Substitutions in an antibody Fv against a staphylococcal LSM domain protein

The target is the LSM domain protein of Staphylococcus marylandisciuri: MSFKLWEFEYKQVEMRLDNGKILKGTAFDFDDKEDNDSGYDSISIKTAGGTFDIDENRIVSIKEIK

The starting Fv, with its heavy (HC) and light (LC) chains each numbered sequentially: VH: EVQLVESGPALVKPTQTLTLTCSFSGFSLSTSRVRVSWIRQPPGKALEWLALIVILDSSDYITYSSSLKTRLTISKDTSKSQVVLTMTNMDPVDTATYYCARSGGSGPYTYKPFDLWGRGTLVTVSS VL: QPVLTQPPSASGTPGQRVTISCSGSSSNSKLRGVSWYQQVPGTAPKLLIYGKSNRASGVPDRFSGSKSATSASLAISGLQSEDEADYYCAAVEKGLDGATVFGGGTKLTVL

Computed backbone of the complex, before any changes:
């Protein structure tokens, strides 16, 4: 499923991953699949616990929060 | 036809606060996702990114160079089509040409980082 | 201040092909949004290459770019005397809170 990750740049998001983790934080630095060695679009998320770079194939759901 | 022009003092004494203004013409800062950075270059040295403001419908997104974060403030004045950089506690090592630059594009496949630069303004600190 | 690694200088003769490398501040750092800039002395930088290999408007096709996860390269084929300039890469280096980072610059001399 495509999430159009670039639409979430600079927004507060809740992201649920395929391993059950839920990340909350600021989305930033969208990167398209042609730039990524993984072959997937990706987006970074800055959380209280750190900054993570997440490939789209790992994302089950993403939504903007307040 | 879109232009950026930097303005500010050419000479600043050590410890003073520098205020630089980037003025836009041919483009509105009230448009969502306008991306403006400040970048400096000491004479004969490399480019150094300082700060970014992304203008959003909601709260703006702002980030700073980690090494200069405590000295920098970036803000906007939409009514004057300006972006402003303030840098506190200036030192002779901060002597540089200061540029503002816009990153263009409204989506991921049209994004062009720093595709428009001002001509730069030289700021000399001290002596 | 983090800096992407570029060779400080490069040289070639007219007609030759020259490459300029760009890599992160550590061997494991991923680079995102790599772009390349030409700066003729006394002028502002000018965007050459963005994304992986897209040329900015008006940039000759003898300029090309390539990228891996942790490094990037600018190639200039058919070298001309007007290509003598400073060249900078820029990227977002993963693991550095998403801040934009420039390379240290490469002074290209056309002999």
């Amino acid at each position: 499923m495509s999430f159009k990750l670039w639409e979430f740049e600079y927004k507060q998001v809740e992201m649920r991953l395929d391993n059950g983790k839920i990340l909350k934080g600021t989305a930033f630095d969208f990167d398209d699949k042609e730039d990524n060695d993984s072959g997937y679009d990706s987006i970074s998320i800055k959380t209280a616990g750190g900054t993570f770079d997440i490939d789209e194939n790992r994302i089950v759901s993403i939504k903007e929060i307040k | 036809e879109v232009q950026l022009v930097e303005s500010g003092p050419a000479l600043v004494k050590p410890t003073q606060t520098l205020t630089l203004t980037c003025s836009f013409s041919g483009f509105s800062l009230s448009t969502s996702r306008v991306r403006v950075s400040w970048i400096r270059q000491p004479p004969g040295k490399a480019l150094e990114w300082l700060a970014l403001i992304v203008i959003l419908d909601s709260s703006d997104y702002i980030t700073y160079s980690s090494s200069l974060k405590t000295r920098l403030t970036i803000s906007k004045d939409t009514s004057k089509s300006q972006v402003v950089l303030t840098m506190t506690n200036m030192d002779p090592v901060d002597t540089a040409t200061y540029y503002c630059a816009r990153s263009g594009g409204s989506g991921p496949y049209t994004y062009k980082p720093f595709d428009l630069w001002g001509r730069g303004t030289l700021v000399t600190v001290s002596s | 201040q983090p800096v992407l690694t570029q060779p400080p200088s490069a040289s070639g003769t007219p007609g030759q092909r020259v490459t300029i490398s760009c890599s992160g501040s550590s061997s494991n750092s991923k680079l995102r949004g790599v772009s390349w800039y030409q700066q003729v002395p006394g002028t502002a930088p000018k965007l050459l290459i963005y994304g992986k290999s897209n040329r900015a408007s008006g940039v000759p096709d003898r300029f090309s770019g390539s990228k891996s996860a942790t490094s990037a390269s600018l190639a200039i084929s058919g070298l001309q005397s007007e290509d003598e300039a400073d060249y900078y890469c820029a990227a977002v280096e993963k693991g550095l809170d998403g801040a934009t980072v420039f390379g240290g610059g490469t002074k290209l001399t056309v002999l």

However plausible they look, the structures and binding effects below are all computed, not measured.

1. Is phenylalanine in place of HC Tyr61 an upgrade? Result: No, it is predicted to be more of a sidegrade. Both rings at this CDR-H2 position rest against target Tyr10 and Thr26, and phenylalanine also reaches Phe28, so the hydroxyl seems dispensable. The starting design remains the parent, the best design so far, on which the next mutant is built.

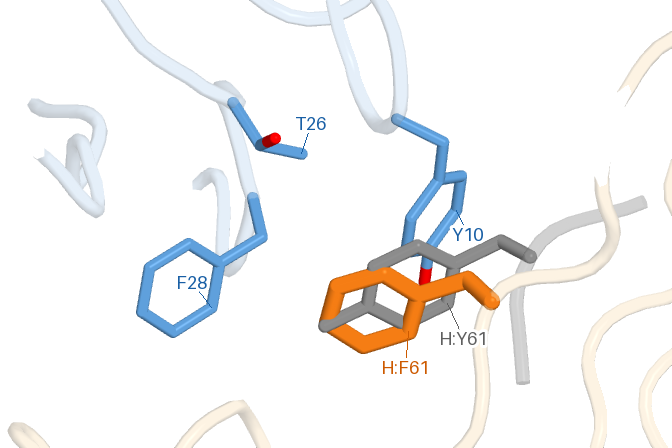
Phenylalanine (new, orange) in place of HC Tyr61 (old, gray), with target Tyr10, Thr26 and Phe28 (blue). In every panel, a dashed line is a polar contact in that particular model; the description keeps to bonds found in a majority of the models.

2. Would asparagine in place of HC Tyr61, alanine for HC Tyr109, methionine for LC Gly51 and proline for LC Gly98 be a step backward? Result: Yes, predicted binding worsens. The mutant cannot be placed reliably on the target. Removing the ring that lies against target Tyr10 and Thr26 may hurt, as may forcing proline into CDR-L3.

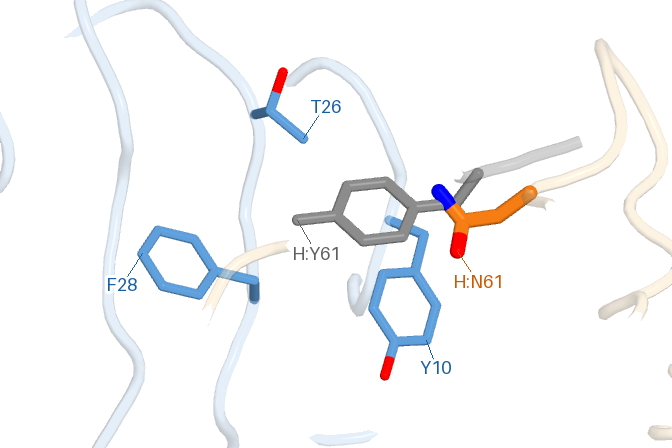
Asparagine in place of HC Tyr61, with target Tyr10, Thr26 and Phe28.

3. With histidine in place of HC Arg33, leucine for HC Val54, tryptophan for HC Pro108 and isoleucine for LC Gly98, how does the binder compare? Result: It is predicted to bind worse than the parent. In the parent, HC Arg33 hydrogen-bonds to the target backbone at Glu7 and Glu9, while HC Val54 and Pro108 meet the target's aromatic rings. Histidine may fall short and the bulkier residues may crowd those rings, though the new arrangement is too uncertain to tell.

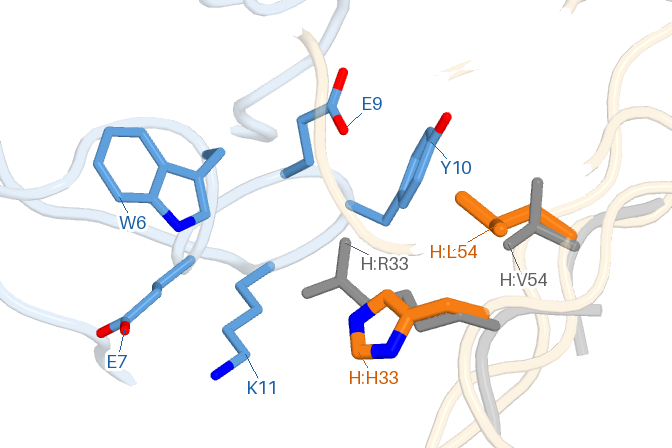
Histidine and leucine in place of HC Arg33 and Val54, overlaid on the parent's pose, with target Trp6, Glu7, Glu9 and Tyr10.

4. Does tyrosine in place of both HC Pro108 and LC Lys30, with isoleucine for LC Asp97 and phenylalanine for LC Gly98, compromise binding? Result: Yes, severely, according to the prediction. No dependable binding position emerges. The parent's compact proline fits against target Trp6 and Phe30, where tyrosine might be too large, but any of the four substitutions could contribute.

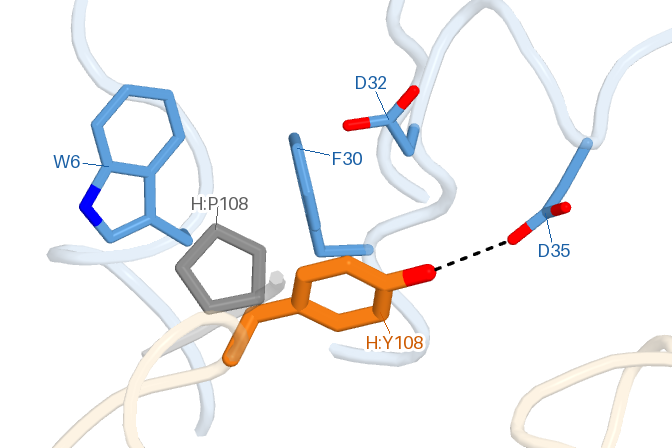
Tyrosine in place of HC Pro108, with target Trp6, Phe30, Asp32 and Asp35.

5. Would you expect leucine in place of LC Gly98 to destabilise the complex? Result: No, its modelled stability stays about the same. This CDR-L3 glycine only grazes target Phe28 and Asp29, and leucine finds no lasting partner. A hydrophobic side chain presumably offers little without a surface to bury itself against. The parent is kept.

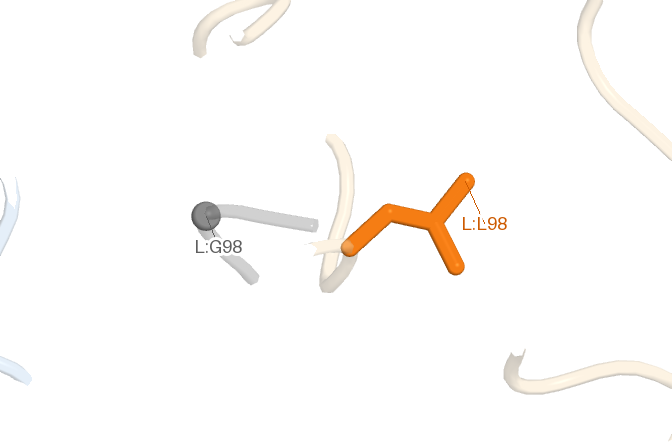
Leucine in place of LC Gly98, with the parent overlaid on the new pose and no target residue near enough to draw.

6. Quick question: does leucine in place of HC Arg35, with serine for HC Pro108, tryptophan for HC Tyr109 and alanine for LC Lys94, improve binding? Result: No, predicted binding stays about the same. The salt bridges from HC Arg35 to target Glu9 and from LC Lys94 to target Asp53 disappear. As the binder shifts, HC Ser108 hydrogen-bonds to target Asp32 and LC Arg32 pairs with target Asp31, perhaps offsetting the losses. Nothing is carried forward.

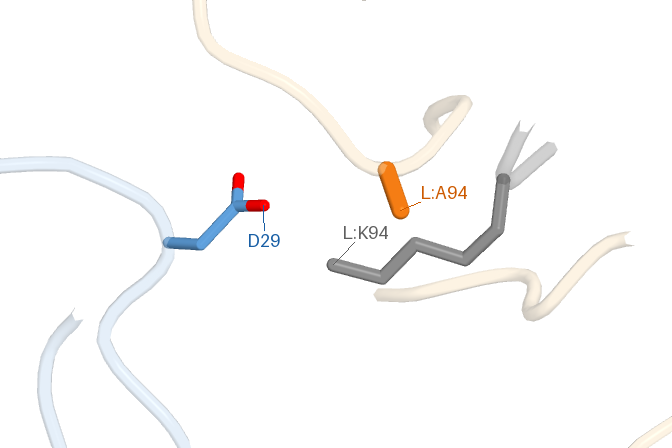
Alanine in place of LC Lys94, with target Asp29 and the parent overlaid on the new pose.

7. Is arginine in place of LC Thr100 an upgrade? Result: Yes, a predicted upgrade. Threonine has no consistent contact, whereas the long, positive arginine reaches from CDR-L3 to form a salt bridge with target Asp29. The binder repositions, giving up some hydrogen bonds to the target backbone but pairing HC Lys112 with target Glu9 and LC Arg32 with target Asp31. A better charge match to this acidic surface is the likely benefit. LC Arg100 joins the parent.

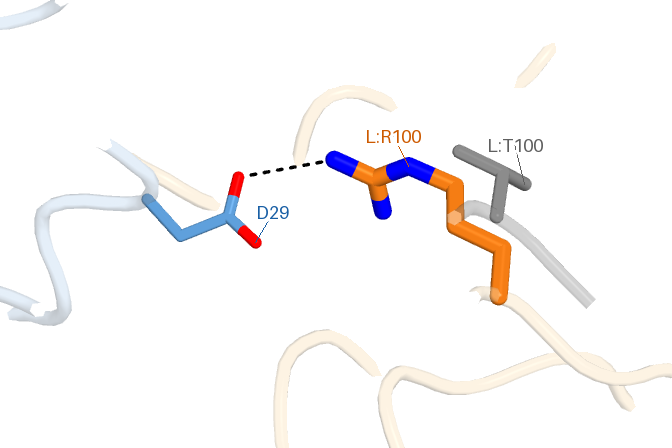
Arginine in place of LC Thr100, with target Asp29.

8. Would tyrosine in place of both HC Val54 and LC Lys94, with glutamine for HC Gly107 and tryptophan for HC Pro108, be a step backward? Result: Yes, predicted binding worsens sharply. Tyrosine cannot reproduce the salt bridge that LC Lys94 now makes with target Asp31, and the HC substitutions add bulk near target Trp6 and Tyr10. Either could matter, but the mutant's own contacts are unresolved.

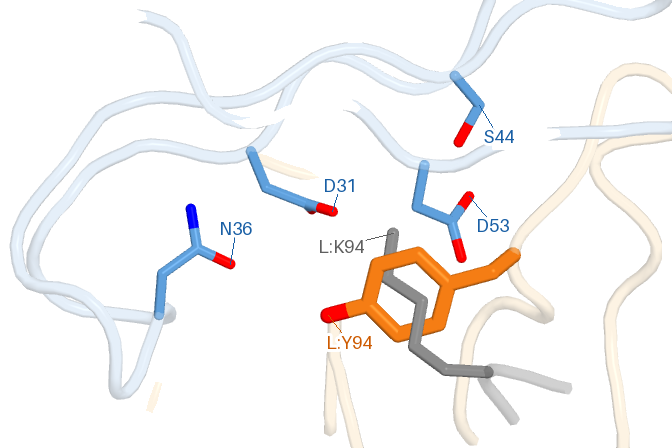
Tyrosine in place of LC Lys94, overlaid on the parent's pose, with target Asp31, Asn36, Ser44 and Asp53.

9. With leucine in place of HC Pro108 and tryptophan for LC Lys52, how does the binder compare? Result: It is expected to bind worse than the parent. In CDR-L2, lysine only brushes target Glu34, while tryptophan hydrogen-bonds to target Asp35. However, LC Lys67 loses its salt bridge to that aspartate, and leucine gives up proline's packing against target Trp6. The losses apparently outweigh the gains, which include a bridge from LC Asp97 to target Lys46.

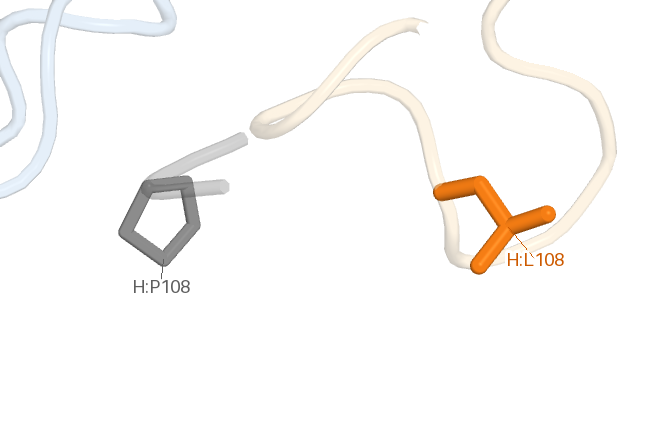
Leucine in place of HC Pro108, with the parent overlaid on the new pose and no target residue near enough to draw.

10. Does asparagine in place of HC Pro108, HC Tyr111 and LC Gly33, with histidine for LC Lys52, compromise binding? Result: Yes, it is predicted to. Histidine gains a hydrogen bond to target Asp35, but that aspartate loses its packing with HC Tyr111, its bond to the LC Gly33 backbone and its bridge to LC Lys67. HC Asn108 also only skims target Trp6. One new partner seems poor compensation for several established ones.

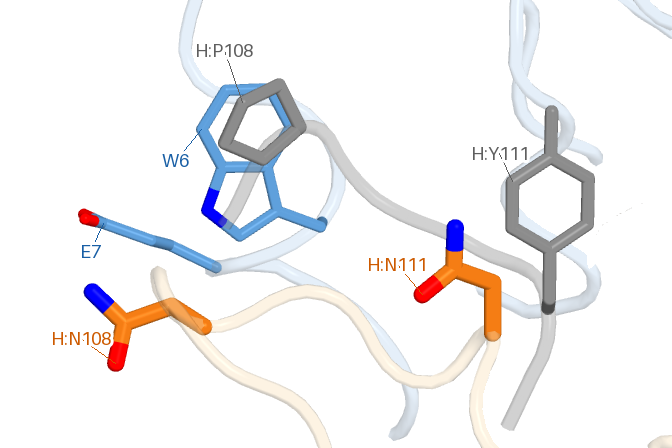
Asparagines in place of HC Pro108 and Tyr111, with target Trp6 and Glu7 and the parent overlaid on the new pose.

11. Would you expect arginine in place of HC Tyr61 and lysine for LC Asn28 to destabilise the complex? Result: No, the modelled complex is likely stabilised. Arginine keeps the packing against target Tyr10 but not Thr26, and neither residue at LC position 28 engages the target. The binder shifts, losing some contacts while HC Ser106, Pro108 and Tyr109 gain ones with target Trp6, Phe30 and Asp32, respectively. Extra positive charge may suit the acidic target, though the two substitutions' effects cannot be separated. Both enter the parent.

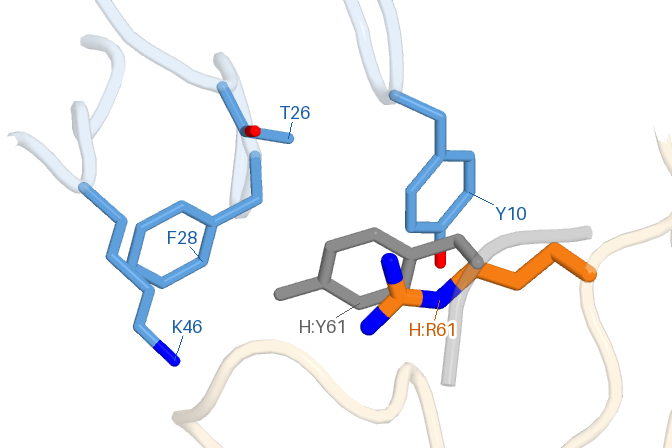
Arginine in place of HC Tyr61, with target Tyr10, Thr26, Phe28 and Lys46.

12. Does glutamate in place of LC Arg32, with aspartate for LC Leu96, make the binder bind better? Result: No, it is predicted to bind far worse. In the parent, LC Arg32 bridges target Asp29 and Asp31, and LC Leu96 lies against target Phe28. The mutant has no trustworthy placement, but glutamate would probably repel those aspartates, and aspartate is a poor substitute for leucine beside a hydrophobic ring.

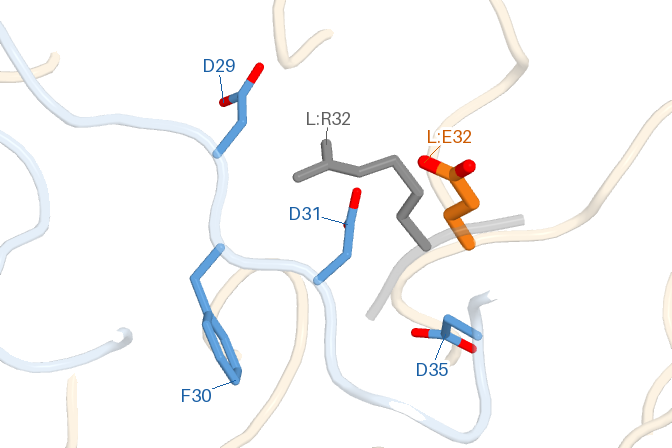
Glutamate in place of LC Arg32, with target Asp29, Phe30, Asp31 and Asp35.

13. Is tyrosine in place of both HC Gly107 and LC Gly98, with threonine for HC Pro108 and serine for LC Gly95, an upgrade? Result: No, a large predicted downgrade. The parent's LC Gly95 backbone hydrogen-bonds to target Asp29, and HC Pro108 sits against target Trp6 and Phe30. Replacing three glycines and a proline could distort both CDR3 loops, although where the mutant sits is unclear.

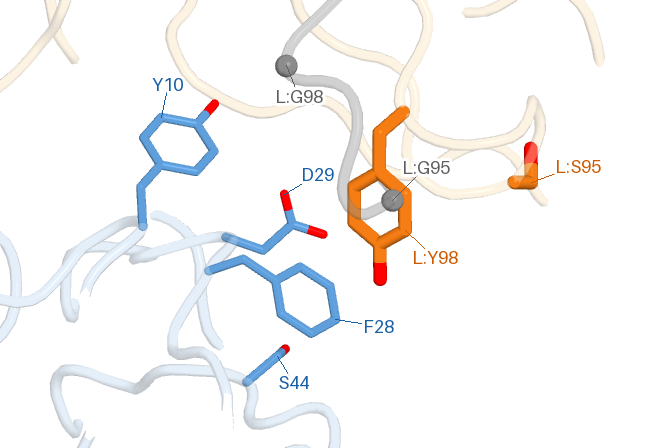
Tyrosine and serine in place of LC Gly98 and Gly95, overlaid on the parent's pose, with target Tyr10, Phe28, Asp29 and Ser44.

14. Would phenylalanine in place of HC Arg33 and asparagine for LC Arg32 be a step backward? Result: Yes, computed binding falls steeply. No convincing complex emerges. Phenylalanine cannot supply arginine's hydrogen bond to the target Glu9 backbone, and neutral asparagine cannot form salt bridges with target Asp29 and Asp31. Losing these two CDR1 arginines appears costly even without introducing a negative charge.

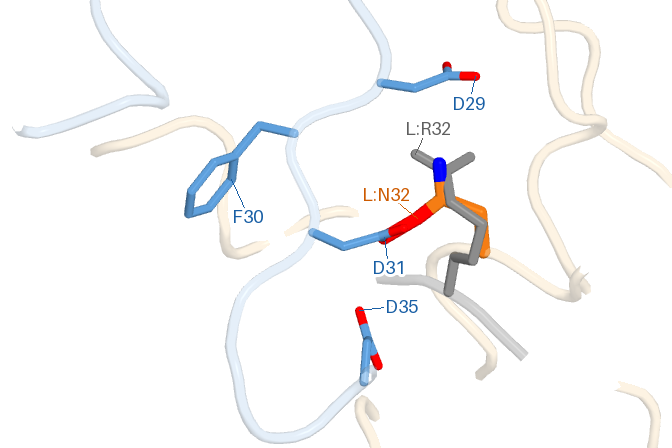
Asparagine in place of LC Arg32, with target Asp29, Phe30, Asp31 and Asp35.

15. With isoleucine in place of HC Ser106, arginine for HC Tyr111, asparagine for LC Lys30 and tyrosine for LC Gly33, how does the binder compare? Result: It is predicted to bind far worse than the parent. LC Tyr33 trades glycine's bond with target Asp35 for bonds to Phe30 and Asp31, while the other three positions disengage. Gone are the contacts of HC Ser106 with target Trp6, HC Tyr111 with target Trp6, Glu9 and Phe30, and LC Lys30 with target Asp35 and Asn36. Such broad losses probably explain the drop.

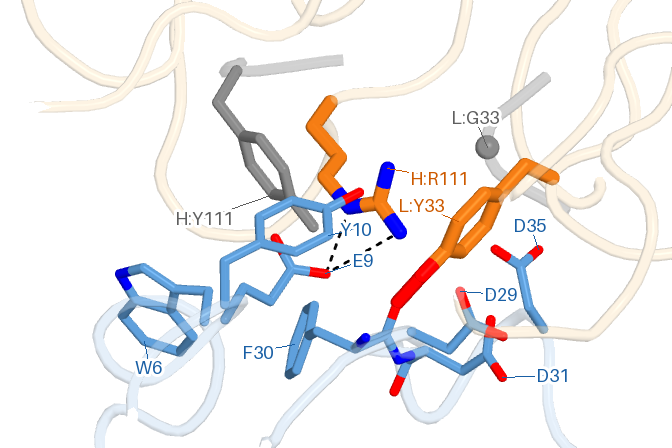
Arginine in place of HC Tyr111 and tyrosine in place of LC Gly33, with target residues including Trp6, Glu9, Phe30, Asp31 and Asp35.

16. Does tyrosine in place of HC Arg35, with phenylalanine for HC Arg61, leucine for HC Tyr109 and alanine for HC Pro113, compromise binding? Result: No, it is a large predicted improvement. HC Arg35 has no stable partner in this parent, whereas tyrosine hydrogen-bonds to target Glu9 and leans on Tyr10. HC Phe61 and Leu109 preserve packing against target Tyr10 and Asp32, respectively, and HC position 113 stays out of contact. The tyrosine is a tempting explanation, but it is never tested alone. All four pass into the parent.

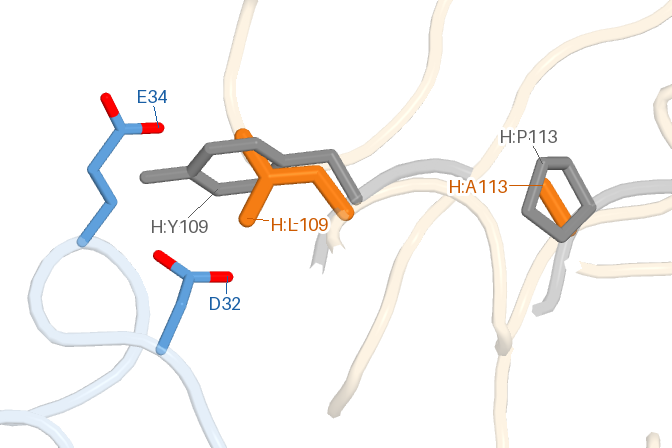
Leucine and alanine in place of HC Tyr109 and Pro113, with target Asp32 and Glu34.

17. Would you expect isoleucine in place of HC Tyr111, valine for LC Ser29, serine for LC Gly98 and glutamine for LC Ala99 to destabilise the complex? Result: No, the complex is predicted to be more stable. Isoleucine retains hydrophobic contact with target Trp6, and the small, polar serine adds a hydrogen bond to target Tyr10, although HC Tyr35 no longer rests on that ring. LC positions 29 and 99 remain unengaged. The new bond may help, but the gain belongs to the set, and all four are kept.

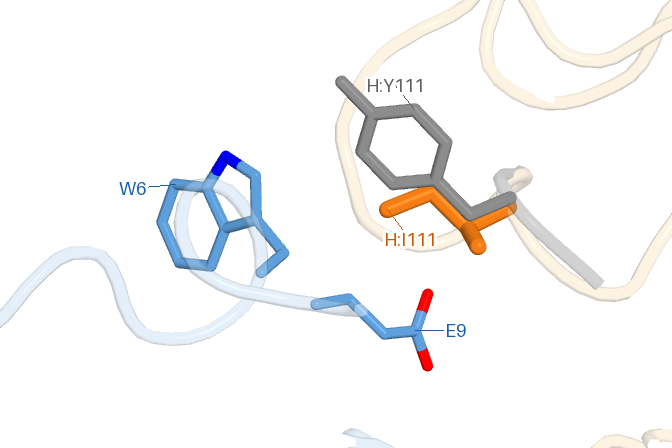
Isoleucine in place of HC Tyr111, with target Trp6 and Glu9.

The best design builds on mutants 7, 11, 16 and 17 and is predicted to bind far better than the start: VH: EVQLVESGPALVKPTQTLTLTCSFSGFSLSTSRVYVSWIRQPPGKALEWLALIVILDSSDFITYSSSLKTRLTISKDTSKSQVVLTMTNMDPVDTATYYCARSGGSGPLTIKAFDLWGRGTLVTVSS VL: QPVLTQPPSASGTPGQRVTISCSGSSSKVKLRGVSWYQQVPGTAPKLLIYGKSNRASGVPDRFSGSKSATSASLAISGLQSEDEADYYCAAVEKGLDSQRVFGGGTKLTVL

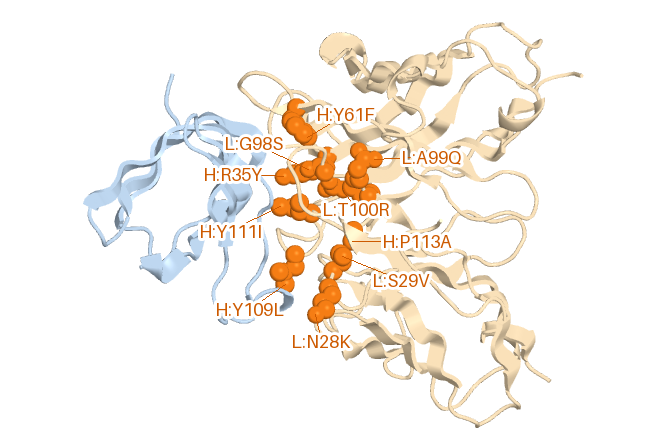
The final complex, with the target pale blue, the binder pale orange and side chains that differ from the start as orange spheres.

What does this target want? The predictions favor positive side chains facing its aspartates: LC Arg32 at target Asp29 and Asp31, LC Lys94 at target Asp29 and Asp53, HC Lys112 at target Asp31 and LC Lys67 at target Asp35. LC Arg100 is the only substitution shown to help on its own, though its salt bridge is not among the final contacts.

They also favor hydrophobic packing around the target's aromatic rings, with HC Pro108 and Ile111 on target Trp6, and HC Val54, HC Phe61 and LC Leu96 on target Tyr10. Hydrogen bonds complete the fit, from the side chains of HC Arg33, HC Tyr35 and LC Ser98 and the backbones of LC Gly33 and Gly95.

The warnings come from combined substitutions, so they are tentative. Avoid acidic or neutral replacements for LC Arg32, adding several bulky residues to the CDR3 loops at once, and stripping target Asp35 of its partners. Be wary of replacing HC Pro108, too: every mutant that does so is predicted to bind worse, except the serine-containing one, which only breaks even.